# Nanobody variants against a BrnT family toxin

The target is a BrnT family toxin from Alphaproteobacteria.

Target sequence: MQIDYDHKKRDSNLEKHGVDFLVAALIFENTTLTKEDTRKDYGEQRFISLGSVDGDVYSVTHTERDGRIRIISAWKGGRKEHDEYQKHIAR

Starting nanobody, numbered sequentially along the chain: QLQLVESGGGLVQAGGSLRLSCTASGSVDLMGWFRQGPGKEREFVASISWESGSTYYVDSVKGRFTISRDNAKNTLYLQMNSLKSEDTAVYYCAALPVKDQPFRLHWGKGTRVTVSS

Co-folded model of the target and the binder:
Amino acid sequence: MQIDYDHKKRDSNLEKHGVDFLVAALIFENTTLTKEDTRKDYGEQRFISLGSVDGDVYSVTHTERDGRIRIISAWKGGRKEHDEYQKHIAR
Amino acid sequence: QLQLVESGGGLVQAGGSLRLSCTASGSVDLMGWFRQGPGKEREFVASISWESGSTYYVDSVKGRFTISRDNAKNTLYLQMNSLKSEDTAVYYCAALPVKDQPFRLHWGKGTRVTVSS
């Protein structure tokens, strides 16, 4: 799996959410629950992936381009995201 | 394939200092340190953007640890001061290479740090 990111987005995400993109990238090393993000017209296809890193569940917004995942934002999931992810991996 | 080689670990008394190094064999975008203590899950420690120099630290190490880079040596550093017993861990270097190469999160083999009381 190939992952990249925008340095300005990393800095903004750290300020807003306190989650570094190194941590966000780790979710893709295990099973993820991925849905298309249709909340807005972004001018490109976007996805939201739930994944686990070291016992915590994270949400990561990303695009996919030329076989690469570009991380846009990431935040630590709350109870809802944790429950949704656990239900998914139990399947 | 990007290679990451850590060094600088060792045994040190509480209150002491160590400097960890991680040399990368290729171009990187984002690098950082993780650690795993005895019987604990791996945790994020610090990161630095190679291009901008922007740093970020987990709260438990702020003011005690300093992450830095040397572009000429392609080397990441972690200066650890005022060490505590809870800092005992294997420290891992992690990197995202530049996006123009086949990309995956890369890890070093780790370097052990033991802080004695």

All structures and outcomes here are computed rather than measured, with each effect judged by comparing predicted interfaces.

## 1. Design with V98G and F103G

The starting nanobody is our first working design. Its V98 has no steady target contact, while F103 lies against target Q2 and I3 and shares a backbone hydrogen bond with Q2. Built from it, the V98G/F103G variant is predicted to be a far stronger binder and becomes the working design.

Both glycines only brush the target's N-terminal segment, and binder L105 replaces L96 against target L22. These contacts do not explain the gain, though a more flexible binder loop may settle more easily.

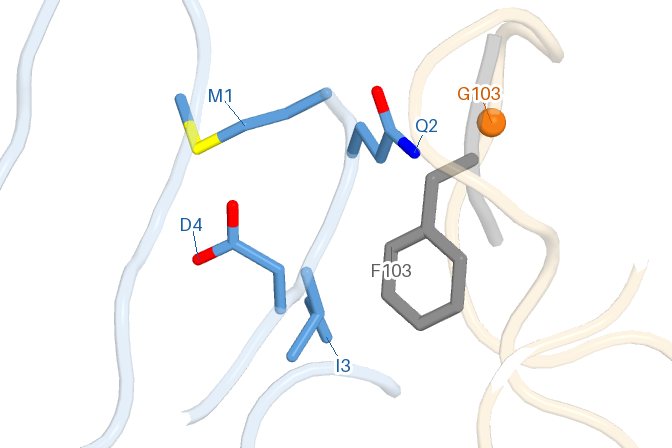
F103G beside target M1, Q2, I3 and D4, with the old side chain in gray, the new in orange and target residues in blue. Here and below, any dashes link polar atoms that lie close in one sampled model; a bond that most other predictions lack is treated as absent in the text.

## 2. Design with L96F and G98A

Binder L96 rests against target I3 and A25, and G98 grazes target Q2. If the working design takes L96F and G98A, it is expected to bind less strongly, so the pair is set aside.

F96 adds contact with target L22, but A98 has no steady partner, and binder L30 loses target R10 and F21. The larger ring may nudge L30 out of place.

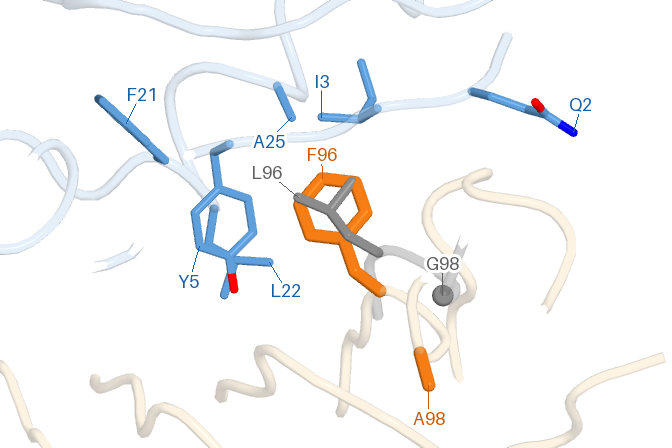
L96F and G98A with target Q2, I3, L22 and A25.

## 3. Design with K99R and R104G

Binder K99 lightly touches target Q2 and R68, while R104 hydrogen-bonds to the backbone of target F28. The K99R/R104G variant is predicted to associate more readily than the working design, and replaces it.

R99 forms a salt bridge with target D4, although it also approaches the target's positive R68 and R70. G104 makes a backbone hydrogen bond with target M1, and binder D29 stops packing against target Y5. Either new bond could contribute to the gain.

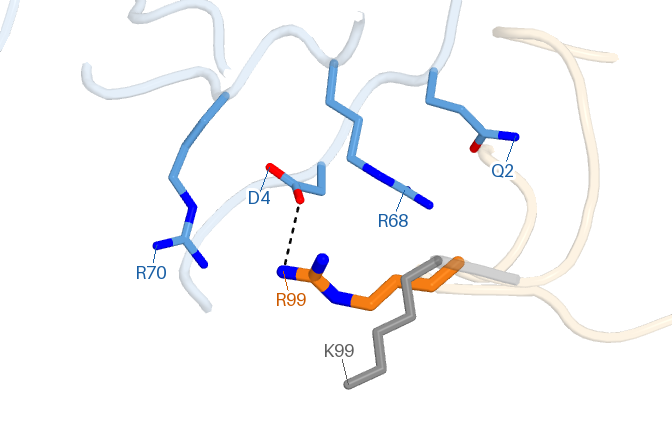
K99R among target Q2, D4, R68 and R70.

## 4. Design with L30E and M31I

Binder L30 nestles among target Y5, R10, F21 and L22, while M31 only grazes L22. The L30E/M31I variant is modelled as a far weaker binder than the working design and is dropped.

E30 gains a hydrogen bond to target Y5 and a salt bridge with R10, but leaves F21 and sits near the negative D20. Binder R42 also loses its salt bridge with target D54. Burying a carboxylate beside a like charge probably costs more than the new bonds repay.

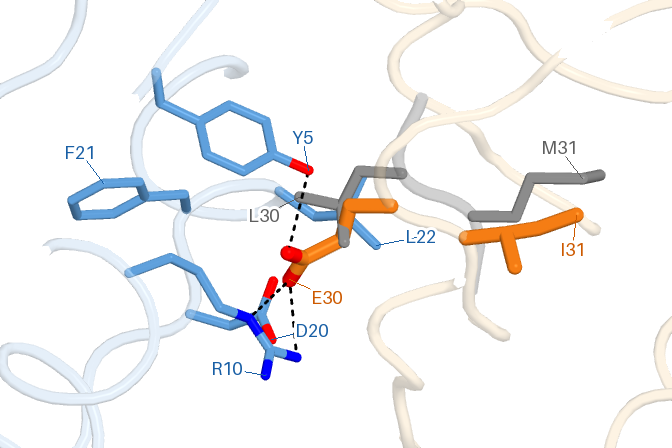
L30E and M31I with target Y5, R10, D20, F21 and L22.

## 5. Design with S47K and P97I

Binder S47 hydrogen-bonds to target R10 and D20, whereas P97 has no lasting target contact. With S47K and P97I, the nanobody is expected to bind far less strongly, and the working design stays.

The variant cannot be placed reliably on the target. A long, positive lysine may fit poorly beside target R10, and losing the proline may also reshape the binder's loop.

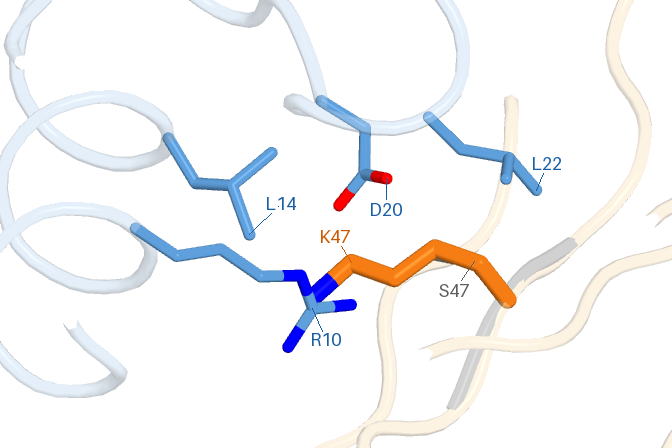
S47K laid onto the working design's pose, near target R10, L14, D20 and L22.

## 6. Design with S49W and Q101T

Binder S49 just reaches target Y5 and R10, and the backbone of Q101 hydrogen-bonds to target Q2. The S49W/Q101T variant is predicted to associate far less readily than the working design and is not kept.

W49 presses against target Y5, H7 and R10, while T101 only skims Q2. Hydrogen bonds disappear from binder D29 to target Y5, and from binder S54 to target R10 and D11. The bulky indole may wedge these partners apart.

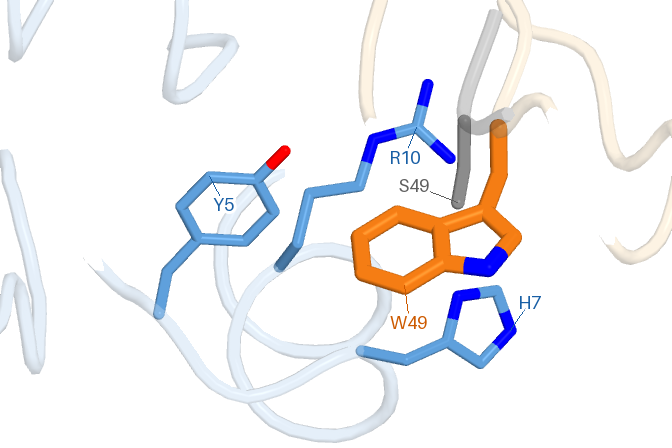
S49W beside target Y5, H7 and R10.

## 7. Design with S49V and Y56L

Binder S49 lightly contacts target Y5 and R10. Binder Y56 lies against target L14 and G18 and hydrogen-bonds to the G18 backbone. Built from the working design, the S49V/Y56L variant is computed to be much the weaker binder and is discarded.

V49 meets target R10, and L56 touches target L14 and D20 but has no hydroxyl to offer G18. The backbone hydrogen bonds of binder D29 and S54 also go. Nonpolar contact seems a poor exchange for this polar network.

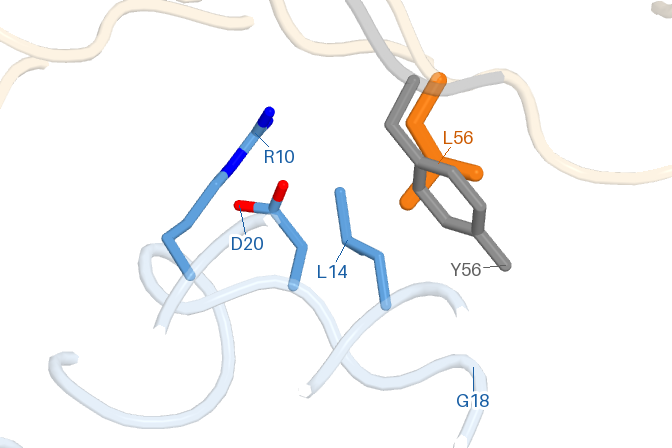
Y56L with target R10, L14, G18 and D20.

## 8. Design with S47W and Y56L

Binder S47 bonds to target R10 and D20, close to where Y56 meets target L14 and G18. If we substitute S47W and Y56L, predicted binding is far weaker, so we keep the working design.

No dependable arrangement of the complex emerges. Tryptophan plausibly overfills the serine's space, but Y56L may share the blame.

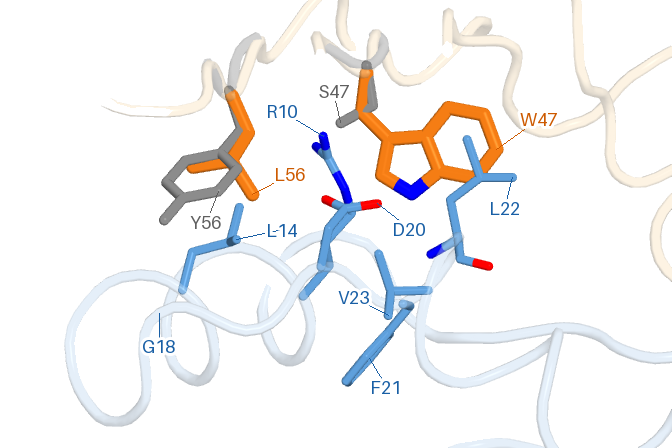
S47W and Y56L laid onto the working design's pose, near target R10, L14, G18 and D20.

## 9. Design with L30Y and L105E

Binder L30 contacts target Y5, R10, F21 and L22, while L105 covers target L22 and L26. The L30Y/L105E variant is expected to associate far less readily than the working design and is set aside.

Its position on the target is too uncertain to read contacts from. Tyrosine may be too large at position 30, and glutamate would bring a charge to a hydrophobic patch.

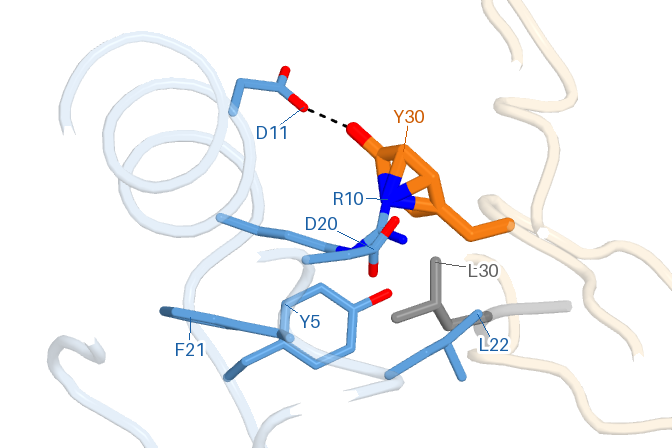
L30Y among target Y5, R10, F21 and L22.

## 10. Design with R99K and Q101T

Binder R99 pairs with target D4 near R68 and R70, and Q101 bonds through its backbone to target Q2. The R99K/Q101T variant is predicted to be neither clearly stronger nor weaker, so the working design keeps R99 and Q101.

K99 trades the salt bridge for a backbone hydrogen bond to target R68, T101 retains the bond to Q2, and binder S49 and E51 gain hydrogen bonds to target H7. The salt bridge thus looks replaceable, which hints that R104G mattered in design 3. Tolerance of T101 likewise points to W49 as the problem in design 6.

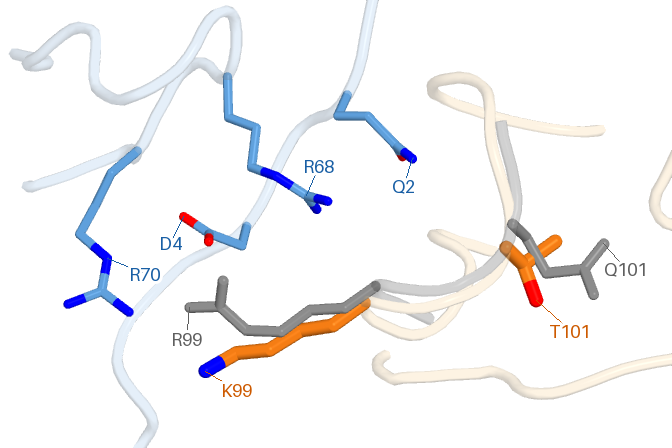
R99K and Q101T with target Q2, D4, R68 and R70.

## 11. Design with G32I and T55Y

Binder G32 sits just within reach of target L22, and T55 grazes target R10. Given G32I and T55Y, the nanobody is expected to bind far less strongly, and neither substitution is carried forward.

The prediction gives no trustworthy placement, so the cause is uncertain. Both substitutions add bulk, and glycine may be what leaves room for target L22.

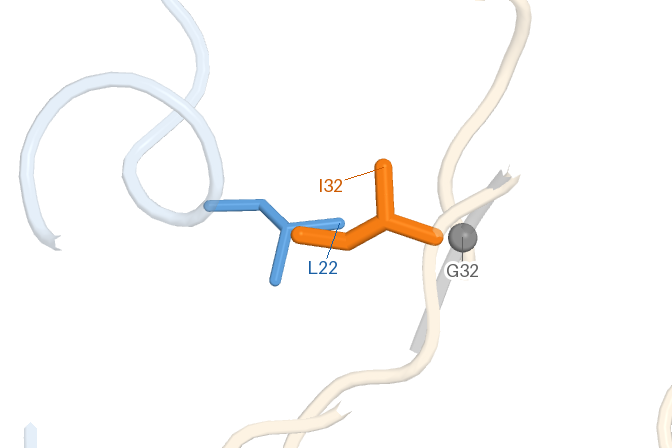
G32I laid onto the working design's pose, beside target L22.

## 12. Design with L30F and T55S

Binder L30 fills the space among target Y5, R10, F21 and L22, while T55 makes only glancing contact with R10. The L30F/T55S variant is modelled as associating far less readily than the working design and is dropped.

Again the bound geometry is unresolved. Together with design 9, this suggests that an aromatic ring does not fit at position 30, although neither design changes that position alone.

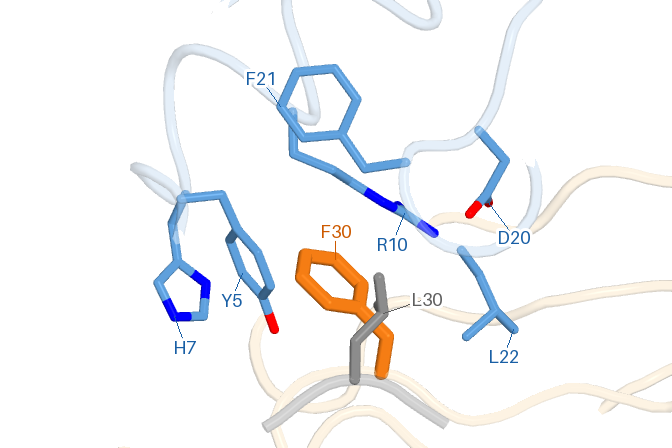
L30F among target Y5, H7, R10, F21 and L22.

## 13. Design with Y56R and G104N

Binder Y56 rests on target L14 and G18 and bonds to the G18 backbone, while G104 shares a backbone hydrogen bond with target M1. The Y56R/G104N variant is predicted to be by far the weaker binder, so the working design stands.

R56 preserves the tyrosine's contacts, and N104 bonds to the backbone of target Q2 instead of M1. Elsewhere, binder D29 loses its bond to target Y5, F34 its contact with target V23, and R42 its salt bridge with target D54. Such scattered losses suggest that the whole binder shifts.

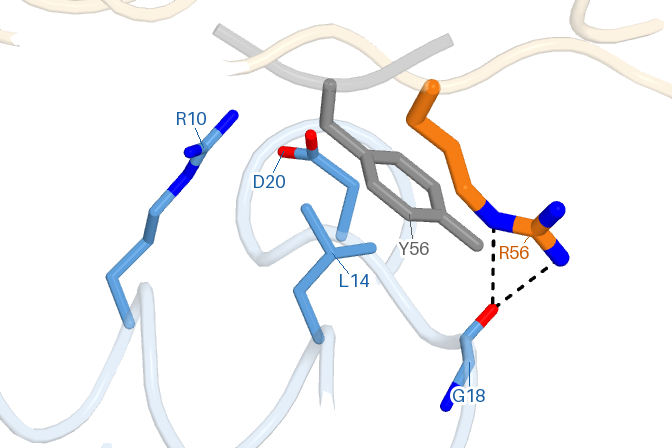
Y56R with target R10, L14, G18 and D20.

## 14. Design with L30I and G103Y

Binder L30 touches target Y5, R10, F21 and L22, and G103 skims target M1, Q2 and I3. If the working design receives L30I and G103Y, it is computed to bind much less strongly, and the pair is rejected.

I30 misses target F21, Y103 adds no firm contact, and binder D29 and S54 lose their hydrogen bonds to the target. Isoleucine branches closer to the backbone than leucine and may spoil the fit, while tyrosine may remove useful loop flexibility.

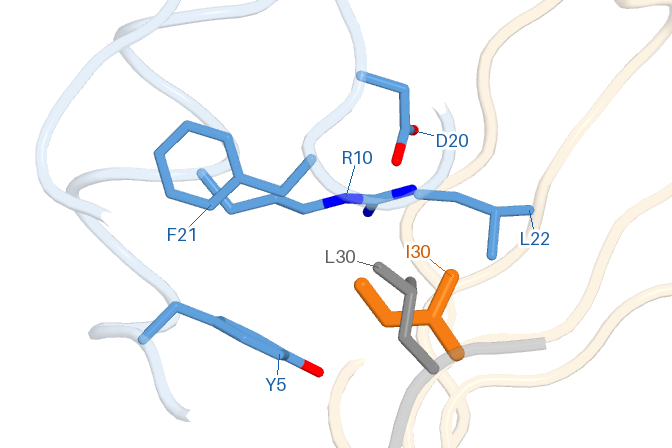
L30I among target Y5, R10, D20, F21 and L22.

## 15. Design with S49D and G98A

Binder S49 is in slight contact with target Y5 and R10, as G98 is with target Q2. The S49D/G98A variant is predicted to associate more readily and becomes the working design.

D49 hydrogen-bonds to target Y5, A98 still only brushes Q2, and binder R99 gains a backbone hydrogen bond to target Q2. A short, negative side chain plausibly suits the space near target R10 better than tryptophan or valine, though alanine may also help by steadying the loop.

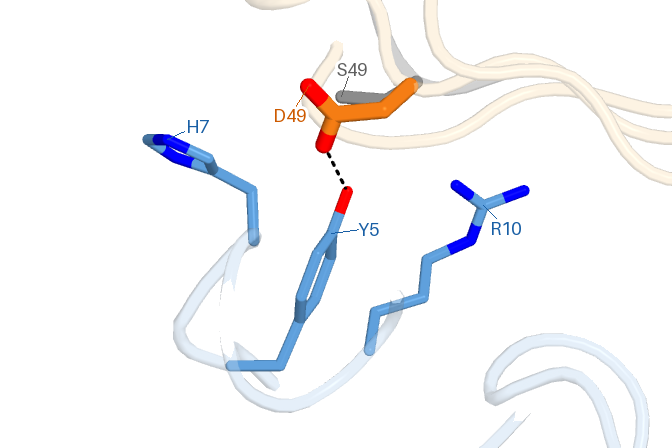
S49D beside target Y5, H7 and R10.

## 16. Design with D29S and M31V

Binder D29 hydrogen-bonds through its backbone to target Y5, and M31 grazes target L22. Built from the working design, the D29S/M31V variant is expected to bind about as strongly and is not adopted.

Both new residues reproduce the old contacts, although binder Y56 no longer packs against target G18. The tolerance probably arises because neither interaction depends much on the side chain.

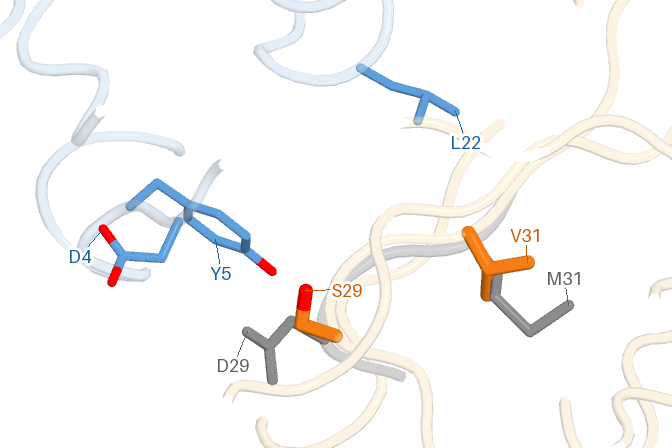
D29S and M31V with target D4, Y5 and L22.

## What the target wants from a binder

Design 15 is the best of the series and is predicted to bind far more strongly than the start. It differs from the start by S49D, V98A, K99R, F103G and R104G.

Its sequence: QLQLVESGGGLVQAGGSLRLSCTASGSVDLMGWFRQGPGKEREFVASIDWESGSTYYVDSVKGRFTISRDNAKNTLYLQMNSLKSEDTAVYYCAALPARDQPGGLHWGKGTRVTVSS

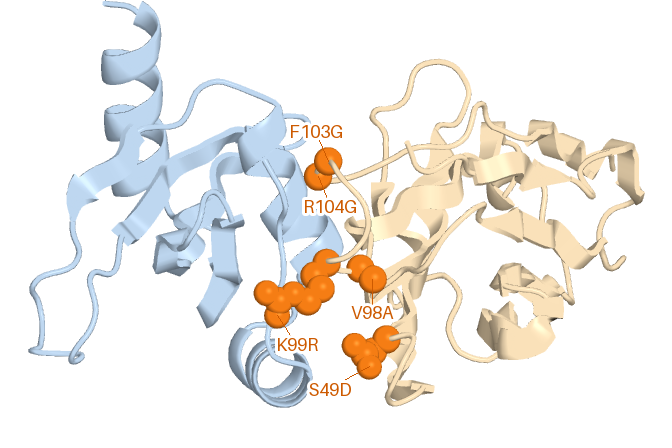
The whole final complex, with the target in pale blue, the binder in pale orange and side chains that differ from the start as orange spheres.

The predictions favor a closely fitted hydrophobic center. Binder L30 sits among target Y5, R10, F21 and L22, and every design carrying glutamate, tyrosine, phenylalanine or isoleucine there fares far worse. Binder L96 covers target I3, Y5 and A25, while binder F34, F44, L105 and W107 together cover the target's helical patch of L22, V23 and L26. Those three aromatic residues are never varied, so their role is inferred from contacts alone.

Around this center, the predictions favor short polar side chains: binder S47 for target R10 and D20, D49 for target Y5, and S54 for target R10 and D11. They also favor keeping binder Y56 against target L14 and G18, the salt bridge from binder R42 to target D54, and the backbone bond from binder position 29 to target Y5. In the binder loop facing the target's N-terminus, the preferred designs have a small residue at 98 and glycines at 103 and 104. Binder positions 29, 31, 99 and 101 appear to tolerate modest changes.

Because substitutions come in pairs, each preference remains an inference. Overall, the predictions argue against bulk at binder positions 32, 47 and 49, against charge at 30 or 105, and against extra packing that comes at the cost of the hydrogen bonds to target Y5, R10 and D11.